# Residue replacements at a nanobody interface with a winged helix protein

The site on this winged helix DNA-binding domain-containing protein from Candidatus Lokiarchaeota posed a problem of mixed chemistry. Its helices and loops carry leucines, methionines and aromatic rings among charged and polar groups, so a binder has to cover nonpolar surface without burying unpaired charges.

Target sequence: MTTKNSDIKEKMDKIGGIDKIIHSTGRLKIISLLYGIEEADFVFIRGQTGLTWGNLSVQATKLEESGYIKIEKKYKRKKPLTIASLTKEGRLAFEKYRKQMQDVLNQD

Starting nanobody (VHH): QVQLQESGGGLVQAGGSLRLSCVASGRSSSIDFAVWFRQAPGKERKFVAAIIVLVTTYAESVKGRFTISRDNAKNTVHLQMNSLKPEDTAVYYCHSLDIDNFKFYWGKGTQVTVSS

Computed backbone of the complex, before any changes:
């Protein structure tokens, strides 16, 4: 039951297309982490995802521009922190993405 | 070309445990998206558990008994199966998605047999 790459793209297109903002290794790592814990500072996110600081900044910015996360500067015990949190829109988008991918994998 | 290899199946008494492994050969990246399915003879393939990076999902029939986990250093996904029941008897398949390349990979399955 092996599916070829071209068949996989066709299957994905037929189920309504894939969210290209979420379907990226870096952005998927960030949004899946925030789905589980709702919010985190960038130090924690980098440690959990293994992204470089530059890549984390770029990918988090793309998620924020799409409305999927919110990035805020806050203070915690007088330390400045950059905090990312999952928005309602991001939660729904990730849940849709997850369901679509599970359905595609189940067809094999 | 990447291949998935399941292992860890076998015969076990009800109440026992097994740990299945799904190893990706020829890949340098971690398995970030993986799904376990099972198929009993004459029945449709059924979802068991999925892991998407850090998020896990389970079929209701296995919640609390099965745990899916990932070992990125070895390109391996595990399914820890505890408190096994005869109805868990099936061939267990591991499927994975290479997110960046839109490639699906799957193995040939590993048999799990749970005796009363």
């Amino acid at each position: 039951m092996t599916t070829k790459n071209s068949d996989i793209k066709e299957k994905m297109d037929k189920i309504g297309g894939i969210d290209k903002i979420i379907h990226s290794t870096g952005r998927l790592k960030i949004i899946s982490l925030l789905y589980g814990i709702e919010e985190a500072d960038f130090v924690f996110i980098r440690g959990q995802t293994g992204l470089t600081w530059g890549n984390l900044s770029v990918q988090a910015t793309k998620l924020e521009e799409s409305g999927y996360i919110k990035i805020e500067k806050k203070y915690k015990r007088k330390k400045p922190l950059t905090i990312a949190s999952l928005t309602k829109e991001g939660r729904l988008a990730f849940e849709k993405y997850r369901k679509q991918m599970q359905d595609v994998l189940n067809q094999d | 070309q990447v291949q998935l290899q399941e292992s860890g199946g076998g015969l076990v008494q009800a109440g026992g445990s097994l740990r299945l492994s799904c190893v990706a050969s020829g890949r340098s990246s971690s398995i970030d998206f993986a799904v376990w399915f099972r198929q009993a003879p004459g029945k449709e393939r059924k979802f068991v558990a999925a892991i998407i990076v850090l998020v896990t999902t389970y079929a209701e029939s296995v919640k609390g008994r099965f745990t899916i986990s990932r070992d990125n250093a070895k390109n391996t996904v595990h399914l820890q199966m505890n408190s096994l029941k005869p109805e868990d008897t099936a061939v267990y398949y591991c499927h994975s998605l290479d997110i960046d390349n839109f490639k699906f990979y799957w193995g040939k399955g590993t048999q799990v047999t749970v005796s009363s």

Nothing here was measured: the structures were predicted, and every outcome was inferred from them. A script chose the replacements, and each mutant was built from and compared with the running best, which changed only where stated. Numbering is sequential along each chain and follows no antibody scheme. Replacements always refer to the binder.

## 1. V53P and F102E

V53 in CDR2 lay against target L28 and K29, and F102 in CDR3 against target K9, M12 and H23. The mutant was predicted to be deleterious. No reliable pose emerged. Proline may have distorted CDR2, but the replacements were not separated.

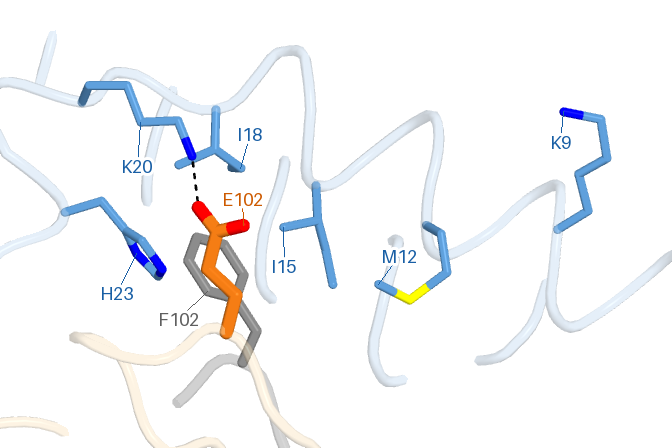
F102E near target K9, M12 and H23, with the old side chain gray, the new one orange and target residues blue. Only one of the repeated predictions is pictured each time, with dashes for its possible hydrogen bonds; some don't hold up in repeat predictions, and the text doesn't count them.

## 2. T57K

T57 in CDR2 grazed target R98 and Q102. Lysine was predicted to destabilize the complex. The binder could not be placed confidently, possibly because the new positive charge faced that arginine.

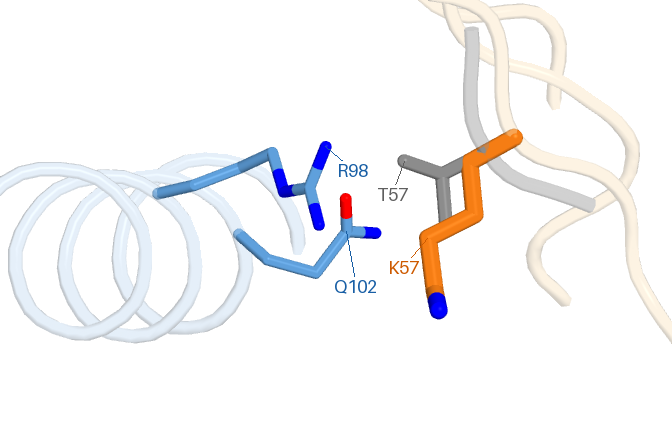
T57K beside target R98 and Q102.

## 3. F102I and F104I

In CDR3, F102 touched target K9, M12 and H23, while F104 touched target I8, V104 and L105. The pair was predicted to be neutral. I102 met target I8, M12 and H23, and I104 retained target I8 and L105, suggesting that aliphatic side chains could stand in for both rings.

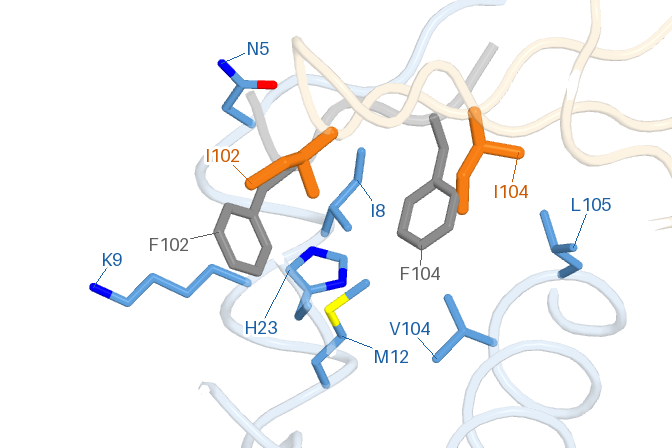
F102I and F104I among target I8, M12, H23 and L105.

## 4. I99S

I99 in CDR3 rested on target H23, S24 and L28, with its backbone hydrogen-bonded to the histidine. The mutant was inferior by the score. Its pose was uncertain, but serine probably offered too little nonpolar surface for this patch.

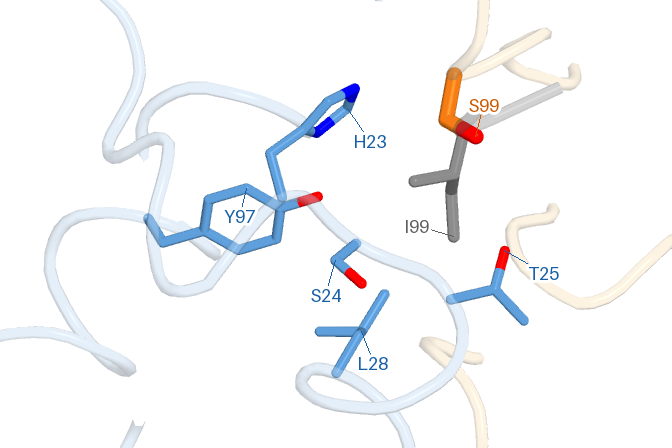
I99S laid onto the earlier pose, near target H23, S24 and L28.

## 5. V55K and F104E

V55 in CDR2 sat among target S32, Y35, F94 and R98, and F104 against target I8, V104 and L105. The result was a predicted loss. No dependable pose was found. Either new charge could have been costly to bury in these largely nonpolar surroundings.

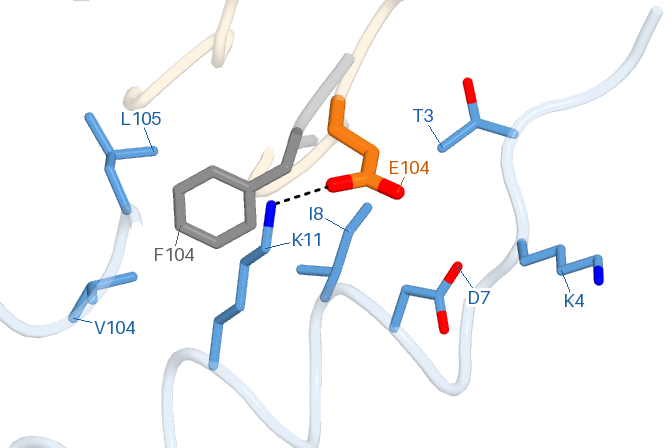
F104E near target I8, V104 and L105.

## 6. F33W, I52L and F102S

F33 in CDR1 contacted target M101 and L105, I52 in CDR2 target L28 and R98, and F102 target K9, M12 and H23. Together the replacements were predicted to be neutral. W33 kept both partners, L52 kept only target L28, and S102 had no persistent contact. A new hydrogen bond from binder D32 to target T25 may have offset the losses.

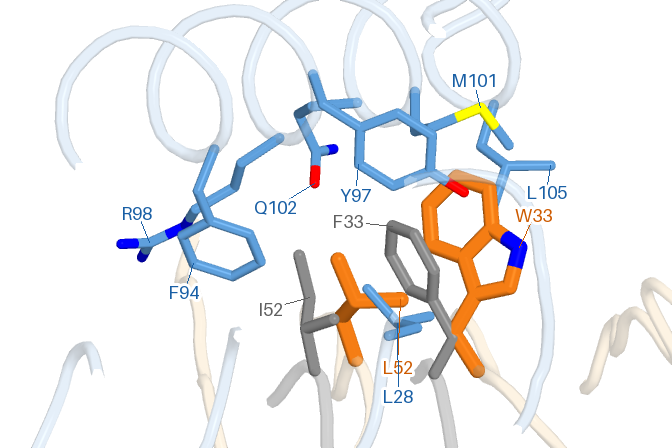
F33W and I52L near target L28, R98, M101 and L105.

## 7. L54F

L54 in CDR2 touched only target L33. Phenylalanine gave a large predicted gain, and this mutant became the running best. The ring spanned target K29, S32, L33 and Q48, probably covering helical surface that leucine could not reach. Elsewhere, binder F47 gained target Q102 and binder T57 gained target R98.

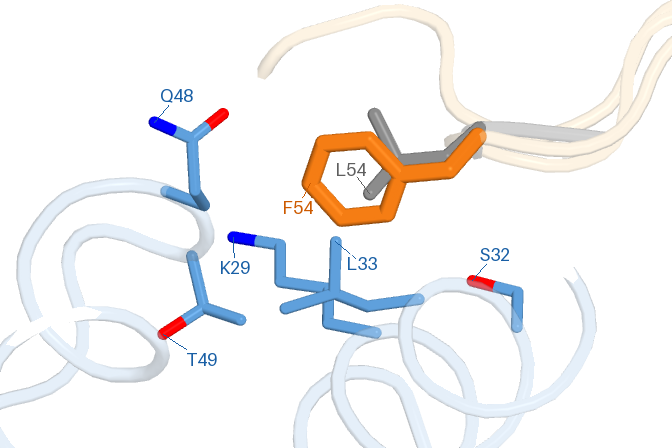
L54F among target K29, S32, L33 and Q48.

## 8. D32S, V55L and L97D

D32 in CDR1 brushed target T25 and K29, V55 lay against target S32, Y35 and F94, and L97 in CDR3 skimmed target H23, M101 and L105. The mutant was predicted to be strongly deleterious. It yielded no reliable pose. Crowding at position 55 and a charge near nonpolar residues at position 97 were both plausible causes.

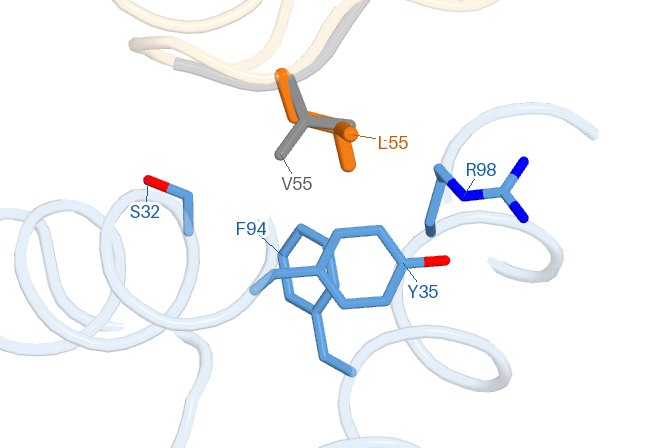
V55L laid onto the earlier pose, among target S32, Y35, F94 and R98.

## 9. F104H

F104 contacted target I8, M101, V104 and L105, and its backbone hydrogen-bonded to target T3. Histidine was predicted to destabilize the complex. It retained only target I8, suggesting that the smaller, more polar ring covered this nonpolar patch poorly in this pose.

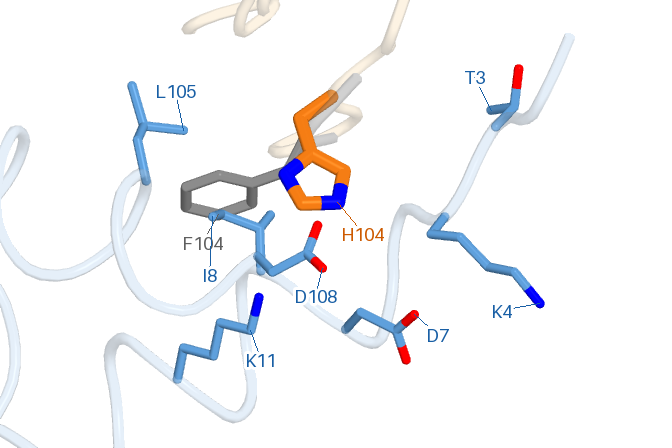
F104H near target T3, I8 and L105.

## 10. T57L and F102E

T57 touched target R98 and hydrogen-bonded to target Q102, while F102 lay on target M12 and H23. The pair was predicted to be beneficial, and both were carried forward. In a shifted pose, L57 met target R98, M101 and Q102, E102 grazed target K9, and binder D32 formed a salt bridge with target K29. Leucine's added nonpolar contact may have helped, although it was not tested alone.

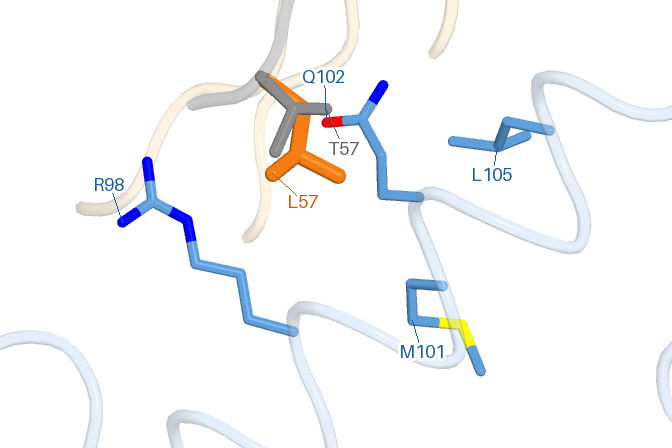
T57L near target R98, M101 and Q102, with the old binder laid onto the new pose.

## 11. I31D and L97Y

I31 in CDR1 had no lasting target contact, and L97 touched target M12. The mutant was far inferior by the score. D31 remained unengaged, binder Y97 only brushed target H23, and binder F104 lost target N5. These modest changes did not explain the size of the loss.

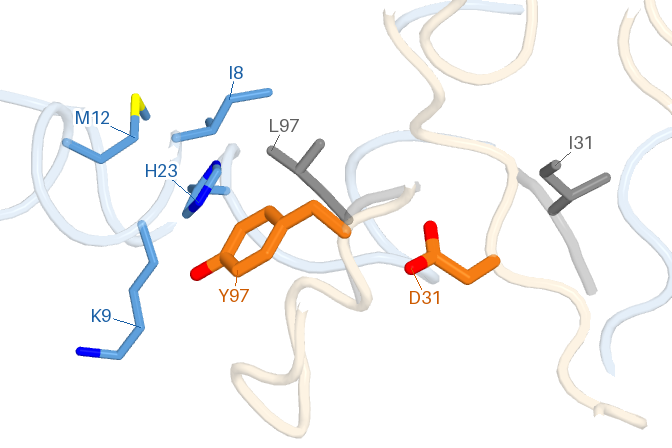
L97Y and I31D with target I8, K9, M12 and H23.

## 12. I52V and F54R

I52 contacted target L28 and M101, and F54 covered target S32, L33 and Q48. A large predicted loss followed. V52 lost the methionine, while R54 kept its neighbours and hydrogen-bonded to the glutamine. That bond and a new salt bridge from binder E102 to target K9 apparently could not compensate for poorer nonpolar packing at one or both positions.

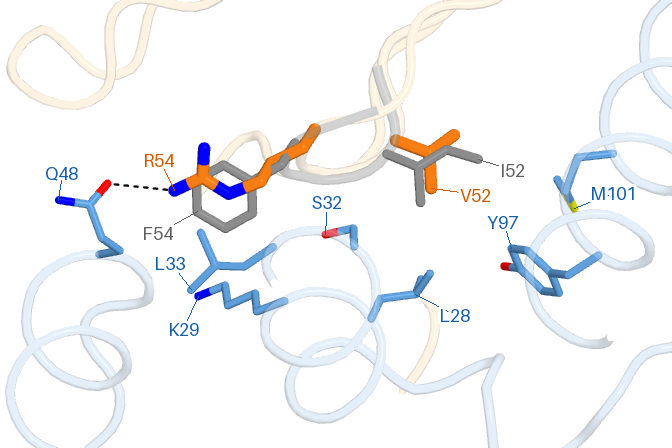
F54R and I52V near target L28, L33, Q48 and M101.

## 13. V35L and V53L

V35 in CDR1 touched target L105, and V53 touched target L28 and K29. The replacements were predicted to destabilize the complex greatly. L35 kept its partner, but L53 lost target L28, binder I52 and L57 lost target M101, and F54 lost target S32. Extra bulk at either position may have pushed CDR2 outward.

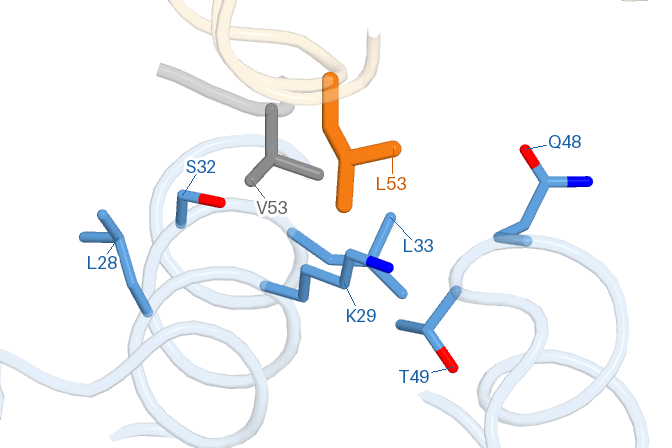
V53L near target L28, K29 and S32.

## 14. I99Q

I99 rested against target H23. Glutamine was predicted to be strongly deleterious. It still touched the histidine, and binder V55 lost target S32, so the contacts explained little. As with serine, a polar side chain seemed ill suited here.

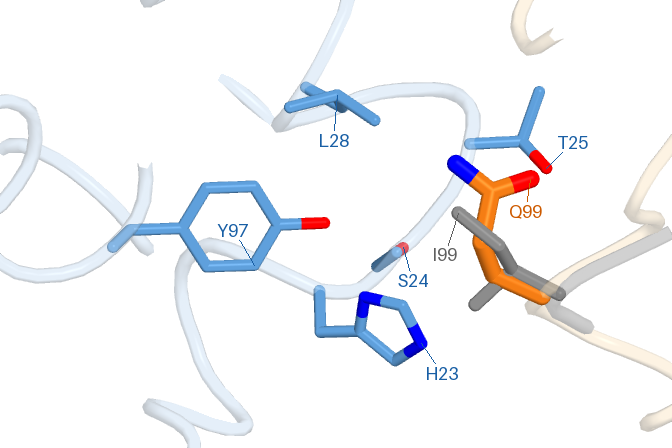
I99Q near target H23, S24 and L28.

## 15. I52L and V53A

I52 lay against target L28 and M101, and V53 against target L28 and K29. The mutant was superior by the score and became the running best. L52 kept the methionine and A53 the lysine, while binder F33 gained target T25 and L28. A smaller residue at 53 may have let the loops settle, though neither replacement was isolated.

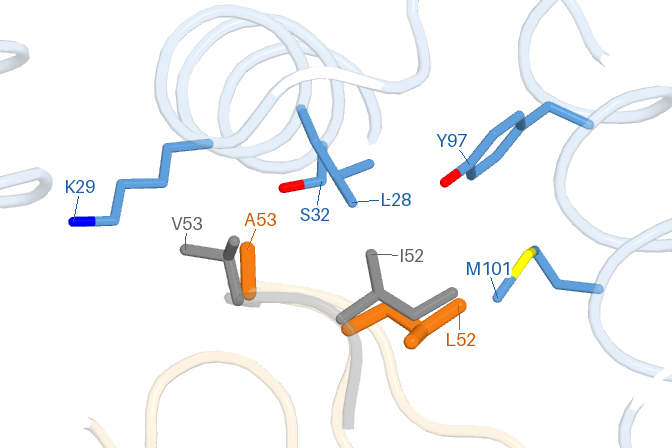
I52L and V53A near target L28, K29 and M101.

## 16. L57A

L57 contacted target R98, M101 and Q102. Shortening it to alanine produced a large predicted loss. The pose shifted, and A57 lost the methionine and scarcely reached the other two residues. Leucine's nonpolar bulk therefore probably helped anchor CDR2 on this helix.

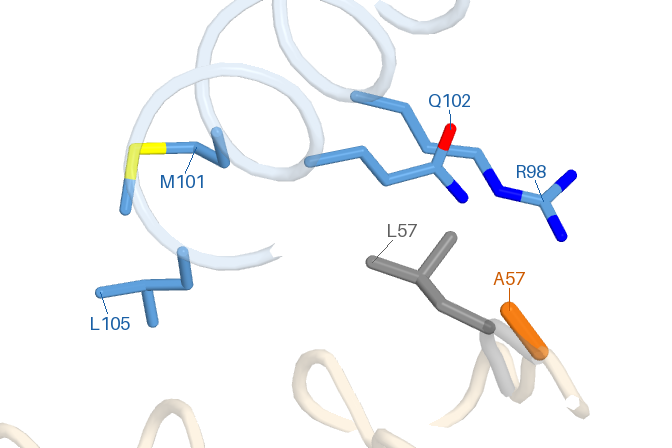
L57A beside target R98, M101 and Q102.

## 17. L97Y

L97 made only glancing contact with target M101. Tyrosine was predicted to be neutral and was not retained. It reached target M12 and H23, and binder F104 gained target K9, while binder F47 lost target N106. The changes may have balanced out.

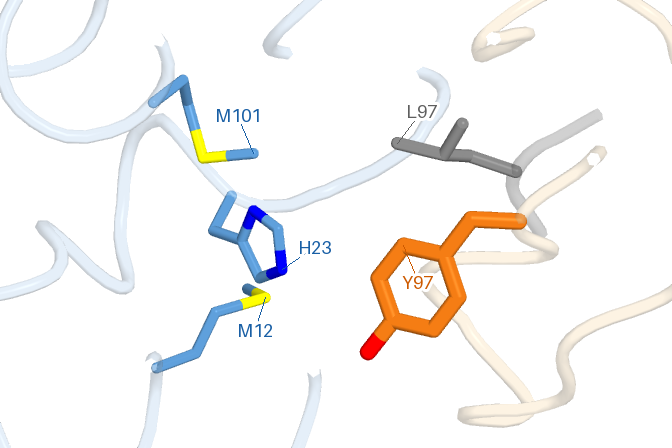
L97Y near target M12, H23 and M101.

## 18. T56E, L97Y and F104S

T56 in CDR2 hydrogen-bonded through its backbone to target R98, L97 grazed target M101, and F104 touched target N5 and I8. The combination was predicted to stabilize the complex and became the running best. E56 kept the backbone bond, binder Y97 covered target I8, K9 and M12, and S104 brushed target D7. Framework K46 gained a salt bridge with target D108. Since L97Y alone had been neutral, the gain apparently required at least one companion replacement. Serine may have made room for the tyrosine, or glutamate may have complemented the nearby arginine.

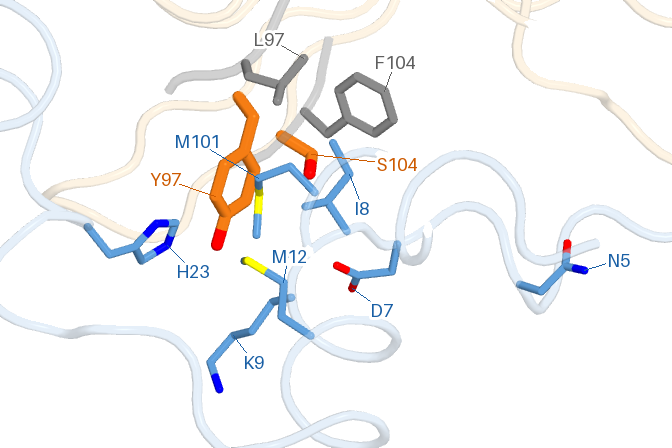
F104S and L97Y near target D7, I8, K9 and M12.

## Final design and interface preferences

The best design overall: QVQLQESGGGLVQAGGSLRLSCVASGRSSSIDFAVWFRQAPGKERKFVAAILAFVELYAESVKGRFTISRDNAKNTVHLQMNSLKPEDTAVYYCHSYDIDNEKSYWGKGTQVTVSS

It carried I52L, V53A, L54F, T56E, T57L, L97Y, F102E and F104S. It was far superior to the start by the score, and its interface was predicted with confidence.

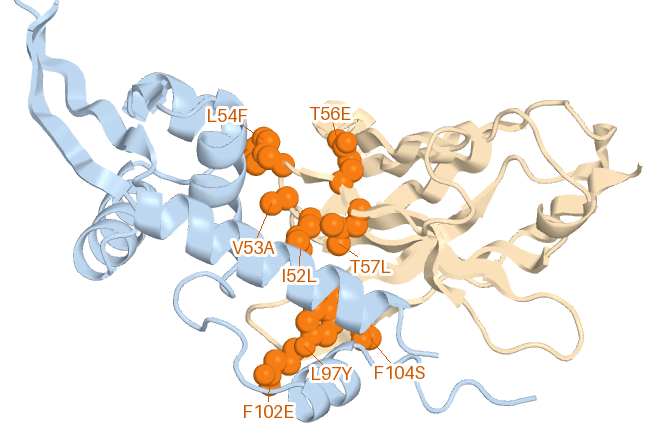
The final complex, with the target pale blue, the binder pale orange and side chains that differ from the start as orange spheres.

The predictions favored a largely nonpolar CDR2 laid across the target's helices. The clearest evidence supported phenylalanine at binder position 54, over target K29, S32, L33 and Q48, and leucine at 57, against target R98 and M101. In CDR3, isoleucine at 99 suited target H23. Combined replacements gave weaker support to a small residue at 53, leucine at 52 and valines at 35 and 55. Polar contacts accompanied this core, linking binder D32, K46 and D100 to target K29, D108 and T25, respectively.

Position 102 appeared tolerant, whereas a polar residue at 104 was favored only in a combination where binder Y97 covered target I8. The predictions argued against lysine or alanine at 57 and polar residues at 99 and, less certainly, against positive charge at 54 or 55 and added bulk at 35, 53 or 55.